Single replacements in a nanobody designed against the S1 motif domain of bS1

The target is the S1 motif domain of small ribosomal subunit protein bS1 from Rhodopseudomonas palustris.

Target sequence: GDVKKGAVVTCEVLDVKESGIDVQIVGTDFNTFIKRSELARDRNDQRSDRFAVGEKVDARVIQFDKKARKVQVSIK

Starting nanobody, numbered sequentially along the chain: QLQLVESGGGLVQAGGSMRLSCAASRNSRNLQIGWHRQAPGKQRELVAKIGILTTEYADSVKGRFTISRDNTKNTVYLQMNSLKVEDTAVYYCAAETTSPDESYWGQGTQVTVSS

Modelled complex:
């Protein structure tokens, strides 16, 4: 699939930090960071320890700047 | 720490049906979840997986098995219809990974299909 605002993309978890998770959009060179507040709608689930390196996580593209080659995704 | 627990296995006659459950200890909505199986003397194989928008099935189970998810219960199901003796295996539920580095596999749930 194409990376564009609103699309659901599959991400691989690259690193798990207390502040959030680093991910790569599978099949692309796009990497991004998902902060804790974007990991769930429910505050009790806004925790990076729900994830482990190597896991596949579906996320929605919330910002995409093709010119800058920057992307932001959310797991809300 | 996320925990996934399988249940619903047992003994069933060929041609019969069975539903397996994979209960998550907490929110797993965005994780890709898969059912895998391992028959005696064989390697573990992916049977079905489910993401937010997609499902995938092994060729050997297409048309007979259906994977589904109930996010209100944090549970993924595998409905198995038209069961065959070759479906006999221990069935495992797992969060899908890009690497084959599986750090945890539970005990699974045994499905035995008798002729």
């Amino acid at each position: 699939g194409d990376v564009k605002k609103g699309a659901v993309v599959t991400c691989e978890v690259l690193d798990v930090k207390e502040s959030g998770i680093d991910v790569q959009i599978v099949g692309t060179d796009f990497n991004t960071f998902i902060k804790r507040s974007e990991l769930a709608r429910d505050r009790n689930d806004q925790r990076s320890d729900r994830f482990a390196v190597g896991e596949k996580v579906d996320a929605r593209v919330i910002q995409f700047d093709k010119k800058a080659r920057k992307v932001q995704v959310s797991i809300k | 720490q996320l925990q996934l627990v399988e249940s619903g296995g047992g003994l069933v006659q060929a041609g019969g049906s069975m539903r397996l459950s994979c209960a998550a200890s907490r929110n797993s909505r965005n994780l890709q979840i898969g059912w895998h199986r391992q028959a005696p003397g064989k390697q573990r194989e992916l049977v079905a997986k489910i993401g937010i928008l997609t499902t995938e099935y092994a060729d050997s189970v297409k048309g007979r098995f259906t994977i589904s998810r109930d996010n209100t219960k944090n549970t993924v199901y595998l409905q198995m219809n038209s069961l065959k003796v070759e479906d006999t295996a221990v069935y495992y539920c797992a969060a899908e990974t890009t690497s084959p580095d599986e750090s945890y596999w539970g005990q699974g749930t045994q499905v035995t299909v008798s002729s």

All structures and changes in binding described here are computational predictions, not laboratory measurements.

Trial 1 makes the replacement R29K in CDR1 of the binder, where Arg29 forms a hydrogen bond to the backbone of target Lys76. Predicted affinity falls sharply, and the starting design is retained. The variant has no reliable modelled position on the target. Lysine preserves the positive charge, so the loss suggests that the reach or hydrogen-bonding geometry of arginine's guanidinium group matters here.

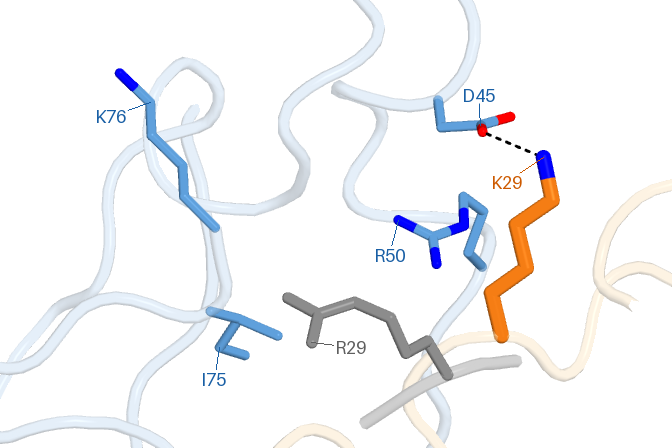
R29K near target Asp45, Arg50, Ile75 and Lys76, with the old side chain in gray, the new one in orange and target residues in blue. These views use one predicted model apiece and draw its polar contacts as dashes; the text counts only contacts that most of the models share.

Trial 2 tests L31P at a CDR1 leucine that rests against target Phe51 and Glu55. The replacement is predicted to be strongly deleterious and is discarded. No well-defined complex emerges. Proline offers less hydrophobic reach and restricts the main chain, which may disturb the flanking binder residues Asn30 and Gln32, both paired with the backbone of a target strand.

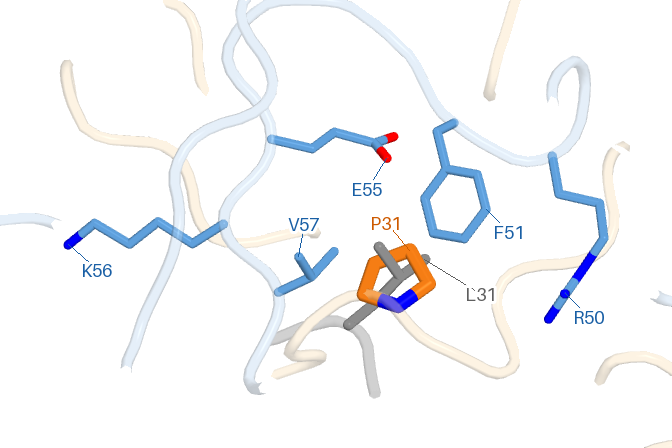
L31P with target Arg50, Phe51, Glu55, Lys56 and Val57.

In trial 3, N30L replaces a CDR1 asparagine that lies against target Ile75 and hydrogen bonds to the backbone of target Asp58 through both its main chain and its side chain. Predicted affinity falls steeply, so Asn30 stays. The variant cannot be placed with confidence. Leucine is close to asparagine in size but has no amide, and probably leaves a polar backbone group on the target without a partner.

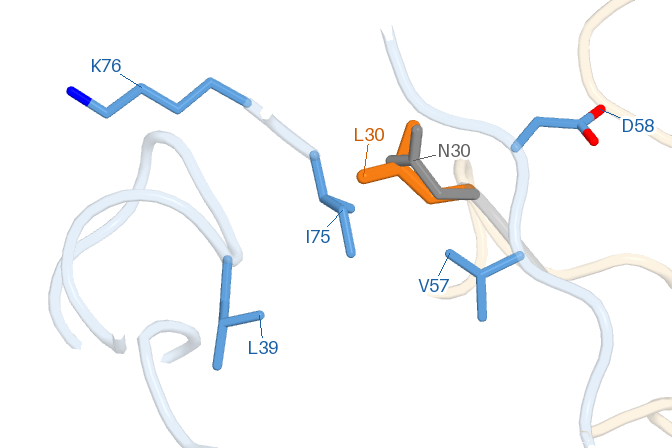
N30L laid onto the earlier design's pose, near target Val57, Asp58, Ile75 and Lys76.

Trial 4 returns to binder Arg29, the partner of the target Lys76 backbone, with R29E. This is predicted to be highly deleterious and is not kept. Glu29 makes no consistent contact with the target, and a new hydrogen bond from binder Asn30 to the backbone of target Ile75 does not compensate. Glutamate cannot donate a hydrogen bond to a backbone carbonyl, and together with the lysine result this points to a preference for arginine itself.

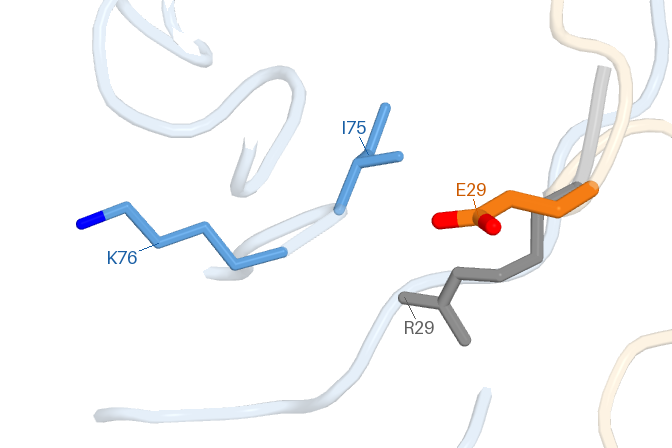
R29E beside target Ile75 and Lys76.

Trial 5 introduces I52V in CDR2, where binder Ile52 touches target Val8 and Asp58 and hydrogen bonds to the latter through its backbone. Predicted affinity rises, and the variant becomes the best design so far, so the following trials carry Val52. Valine keeps the same packing partners and the same hydrogen bond, so these contacts do not explain the gain. A branched side chain one carbon smaller may simply fit more comfortably against the target's strands.

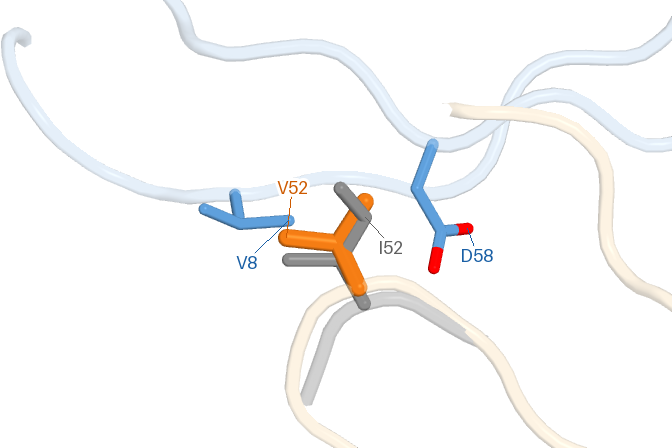
I52V with target Val8 and Asp58.

Trial 6 applies K49Y to a CDR2 lysine that sits close to another positive charge, target Lys56. Relative to the I52V design, predicted affinity falls a long way, and binder Lys49 is retained. The binding arrangement becomes uncertain. Removing a repulsion might have been expected to help, so the original contact does not account for the result, although the aromatic ring could be too bulky for the site.

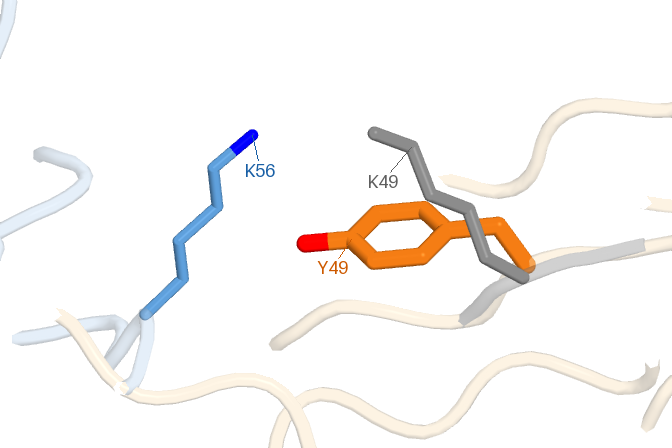
K49Y superimposed on the earlier design's pose, next to target Lys56.

In trial 7, N30R changes the binder asparagine that bonds to the backbone of target Asp58 and contacts target Ile75. The replacement is predicted to be strongly deleterious and is dropped. There is no dependable model of its new contacts. Arginine can donate hydrogen bonds but is much longer than asparagine, which suggests that polarity is useful here only at the appropriate distance from the main chain.

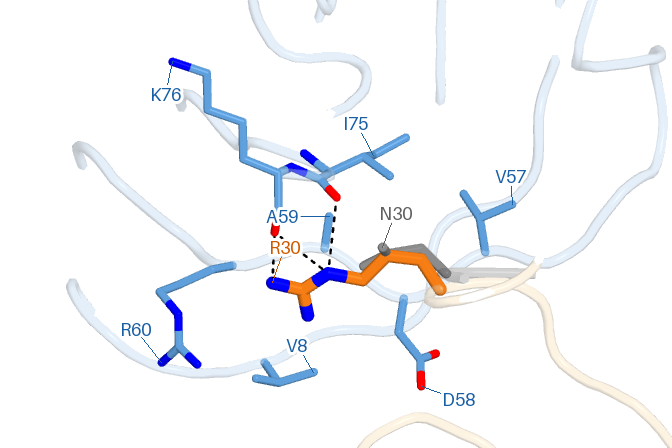
R at binder position 30 (N30R) among target Val8, Asp58, Arg60, Ile75 and Lys76.

Trial 8 makes L53Y in CDR2, where the binder's leucine has a hydrophobic contact with target Val8. A large fall in predicted affinity follows, and Leu53 remains. The tyrosine variant has no convincing docked position. Its long, flat ring and polar hydroxyl are probably a poorer match than leucine for the small aliphatic surface of a valine.

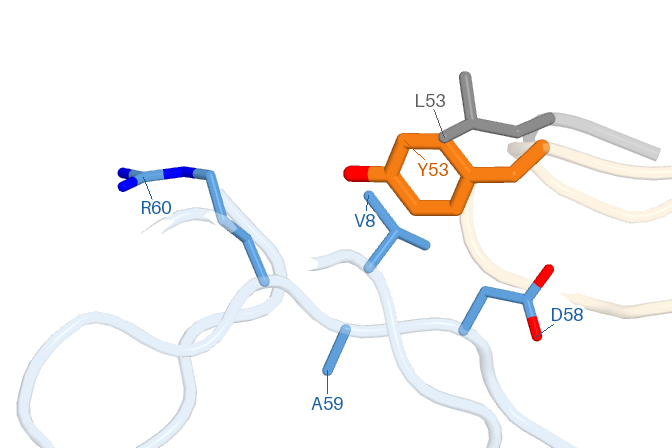
L53Y laid onto the earlier design's pose, with target Val8, Asp58, Ala59 and Arg60.

Trial 9 tests N30M, again at the CDR1 asparagine that engages target Asp58 and Ile75. Methionine is predicted to be highly deleterious and is not carried forward. The complex is again poorly defined. Branched, charged and flexible nonpolar replacements all fare badly at this position, so the likely requirement is asparagine's short amide, positioned to meet the target backbone.

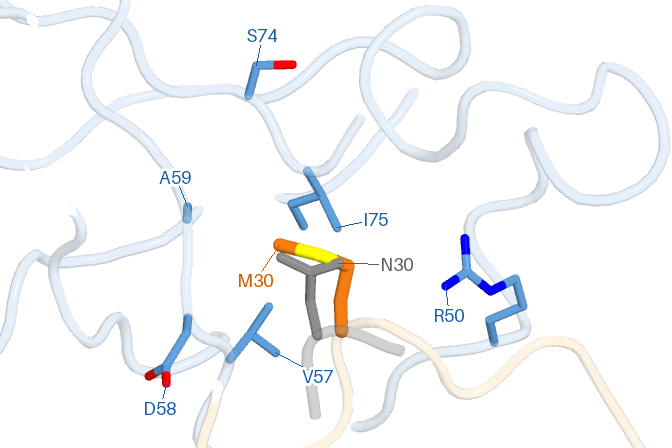
N30M overlaid on the earlier design's pose, near target Val57, Asp58, Ala59 and Ile75.

Trial 10 introduces Q32D in CDR1. Binder Gln32 hydrogen bonds to target Thr10 and Asp58, and it lies along target Lys56, with which it also pairs backbone to backbone. Predicted affinity falls sharply, and the glutamine is kept. No trustworthy binding mode is found. Aspartate is probably too short to reproduce the side-chain hydrogen bonds, and it would bring a negative charge toward target Asp58.

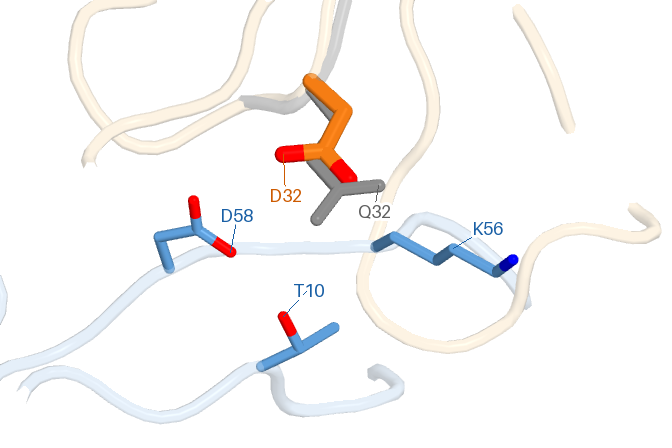
Q32D placed on the earlier design's pose, with target Thr10, Lys56 and Asp58.

Trial 11 moves to CDR3 with T98P. In the best design so far, binder Thr98 hydrogen bonds to target Glu12, touches target Glu12 and Lys56, and shares a main-chain hydrogen bond with target Gly54. The replacement is predicted to be severely deleterious and is set aside. The variant's placement is unresolved. Proline lacks both the hydroxyl and the backbone NH of threonine, so it plausibly disrupts both polar interactions at once.

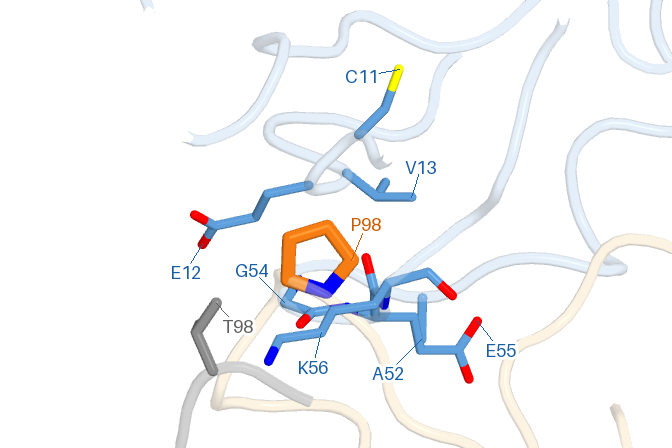
T98P laid onto the earlier design's pose, near target Glu12, Gly54, Glu55 and Lys56.

In trial 12, Q32A shortens the binder glutamine that reaches target Thr10 and Asp58 and pairs with target Lys56. Predicted affinity falls far below that of the best design so far, which is unchanged. The new contacts cannot be assigned reliably. Alanine adds no charge and could in principle keep the backbone pairing, so loss of the glutamine side chain's interactions is the simplest explanation for both this result and Q32D.

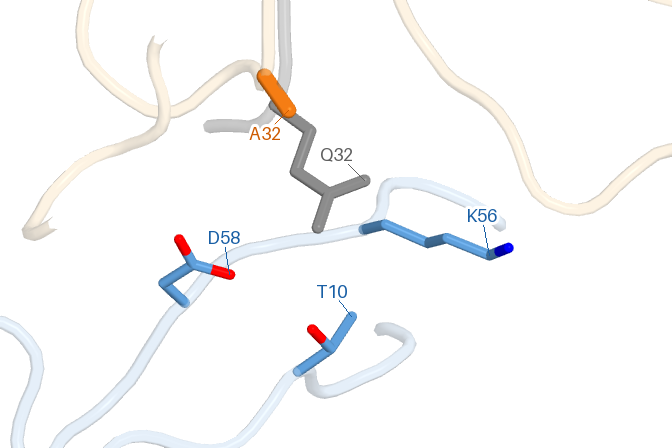
Q32A with target Thr10, Lys56 and Asp58.

Trial 13 tests A95H at the start of CDR3, where the binder's alanine sits against target Glu55. Histidine is predicted to be strongly deleterious, and Ala95 stays. The variant does not settle into a credible complex. Since a methyl group already reaches the target here, an imidazole ring may crowd the interface and push the neighbouring backbones apart.

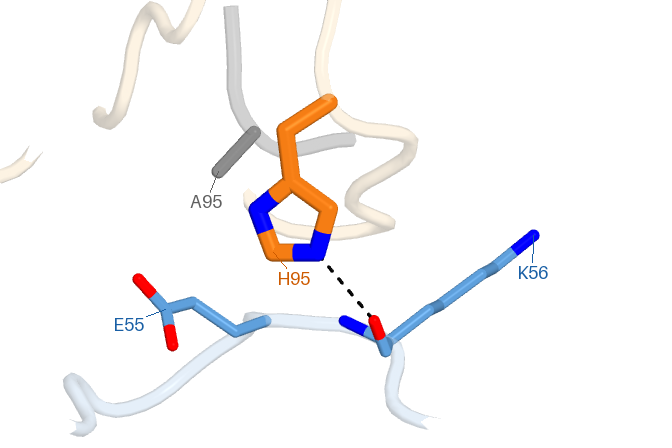
A95H beside target Glu55 and Lys56.

Trial 14 applies G51V to a CDR2 glycine that only grazes target Asp58. Predicted affinity falls steeply, and the replacement is discarded. No clear bound arrangement results, and so slight an original contact says little about why. Valine may lack room, or it may disfavor a loop conformation that positions binder Val52 and Leu53 against target Val8.

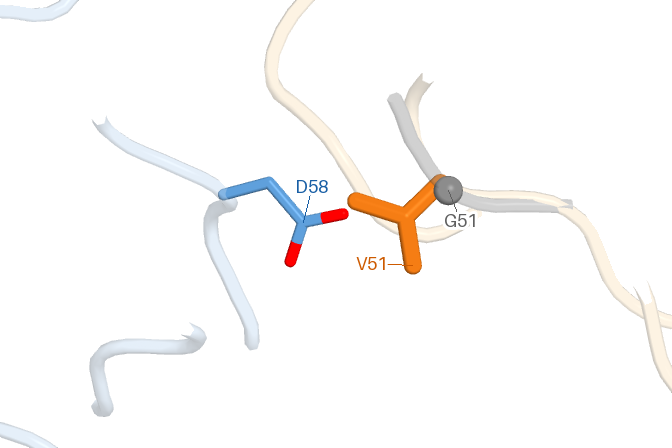
G51V superimposed on the earlier design's pose, next to target Asp58.

In trial 15, L31I changes the CDR1 leucine that contacts target Phe51 and Glu55. The replacement is predicted to be beneficial, making L31I + I52V the best design so far and the basis for what follows. Ile31 keeps the contact with target Phe51 but not that with Glu55, and Gln1 in the binder framework gains a main-chain hydrogen bond to the backbone of target Asp49. Unlike proline, isoleucine preserves both hydrophobic bulk and an ordinary backbone. Its branching near the main chain may also favor the extended conformation suited to strand pairing, though any such effect cannot be separated from that of the new hydrogen bond.

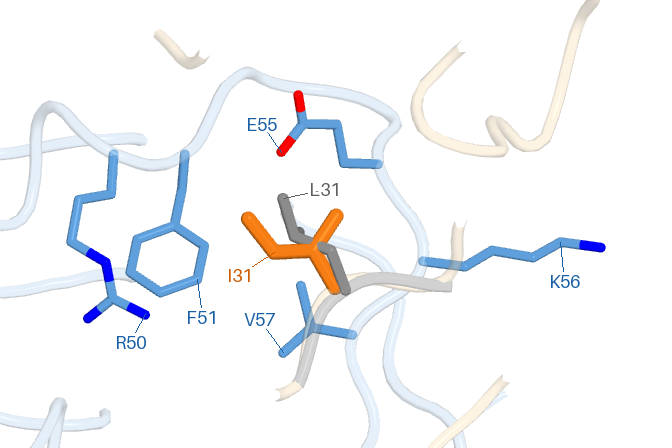
L31I with target Arg50, Phe51, Glu55, Lys56 and Val57.

Trial 16 makes L53A at the CDR2 leucine that leans on target Val8. Compared with L31I + I52V, predicted affinity falls greatly, so the leucine is retained. The binder's position becomes uncertain. Alanine is probably too short to maintain the hydrophobic contact, and with tyrosine also disfavored, the site appears to suit a medium-sized aliphatic side chain.

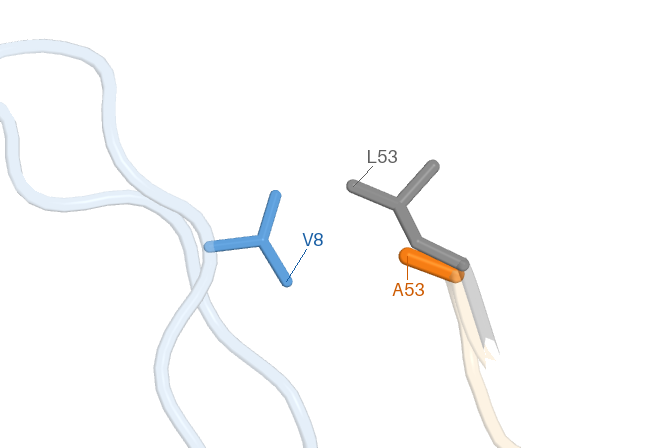
L53A overlaid on the earlier design's pose, beside target Val8.

Trial 17 repeats T98P, now in the design carrying Ile31. Binder Thr98 still touches and hydrogen bonds to target Glu12 and pairs with the backbone of target Gly54. Proline is again predicted to be severely deleterious and is not kept. As before, no reliable complex is obtained. The same outcome in both backgrounds supports a local cause, probably the lost hydrogen bonds or the constrained backbone.

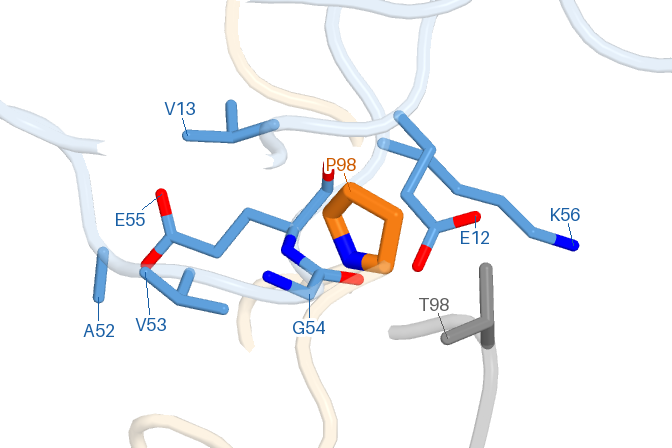
T98P placed on the earlier design's pose, with target Glu12, Val53, Gly54 and Glu55.

Trial 18 introduces T97F in CDR3, where the binder's threonine lies against target Gly54 and Glu55. Predicted affinity falls by a wide margin, and Thr97 stays. The nanobody is modelled in a different pose, with Phe97 against target Leu14, Asp15 and Asp22. The ring probably cannot fit where threonine approaches the target strand, and its new contacts seem a poor substitute for the original arrangement.

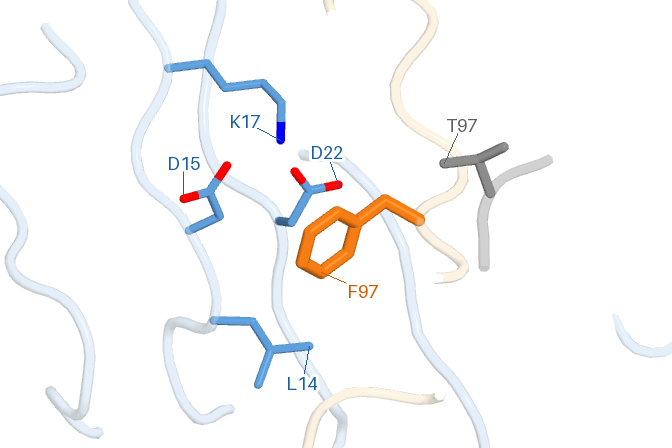
T97F with the old binder laid onto the new pose, near target Leu14, Asp15, Lys17 and Asp22.

Trial 19 tests E96R at a CDR3 glutamate whose main chain hydrogen bonds to that of target Lys56. The replacement is predicted to be highly deleterious and is dropped. The variant cannot be docked with confidence. A backbone contact alone does not explain this sensitivity, but reversing the charge may add repulsion in a region where target Lys56 and binder Lys49 are already close.

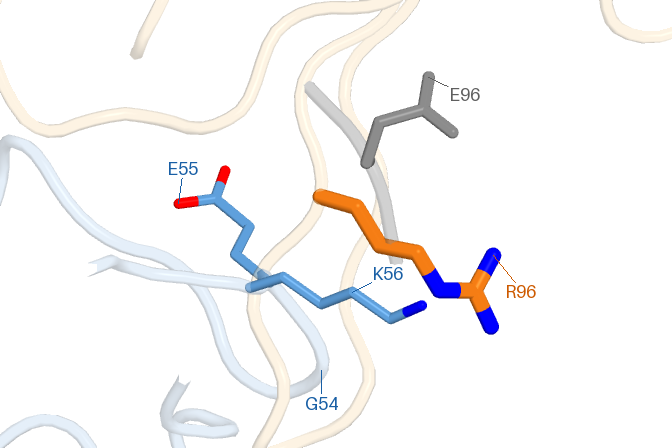
E96R laid onto the earlier design's pose, with target Gly54, Glu55 and Lys56.

The best design overall is L31I + I52V. Its predicted affinity is far higher than that of the starting design, and its interface is modelled with confidence.

Final sequence: QLQLVESGGGLVQAGGSMRLSCAASRNSRNIQIGWHRQAPGKQRELVAKIGVLTTEYADSVKGRFTISRDNTKNTVYLQMNSLKVEDTAVYYCAAETTSPDESYWGQGTQVTVSS

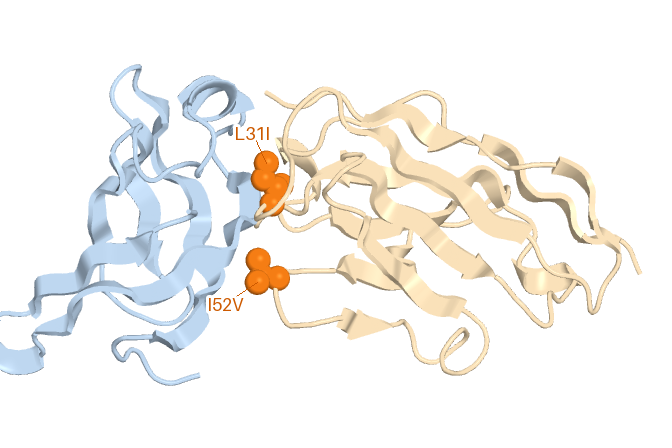
The whole final complex, with the target in pale blue, the binder in pale orange and the side chains changed by L31I + I52V as orange spheres.

The predictions favor a binder that pairs its backbone with the target strand running from Gly54 to Ala59, using binder Asn30, Gln32, Glu96 and Thr98. Specific polar side chains accompany this pairing: a short amide at binder position 30 for the backbone of target Asp58, a longer amide at 32 for target Thr10 and Asp58, and a hydroxyl at 98 for target Glu12, although only proline is tested against that threonine. At binder position 29, arginine reaches the backbone of target Ile75 and Lys76 and is preferred even to lysine. The hydrophobic contacts are best served by aliphatic residues of modest size, with binder Ile31 on target Phe51 and binder Val52 and Leu53 on target Val8.

In the binder, the predictions disfavor proline at 31 or 98, added bulk at Gly51, Ala95 or Thr97, a shorter side chain at 32, and either alanine or tyrosine at 53. They also argue against reversing the charge at 29 or 96 and against exchanging Lys49 for tyrosine. Among the variants tested, predicted affinity rises only with small adjustments of aliphatic shape that leave the hydrogen-bond network intact.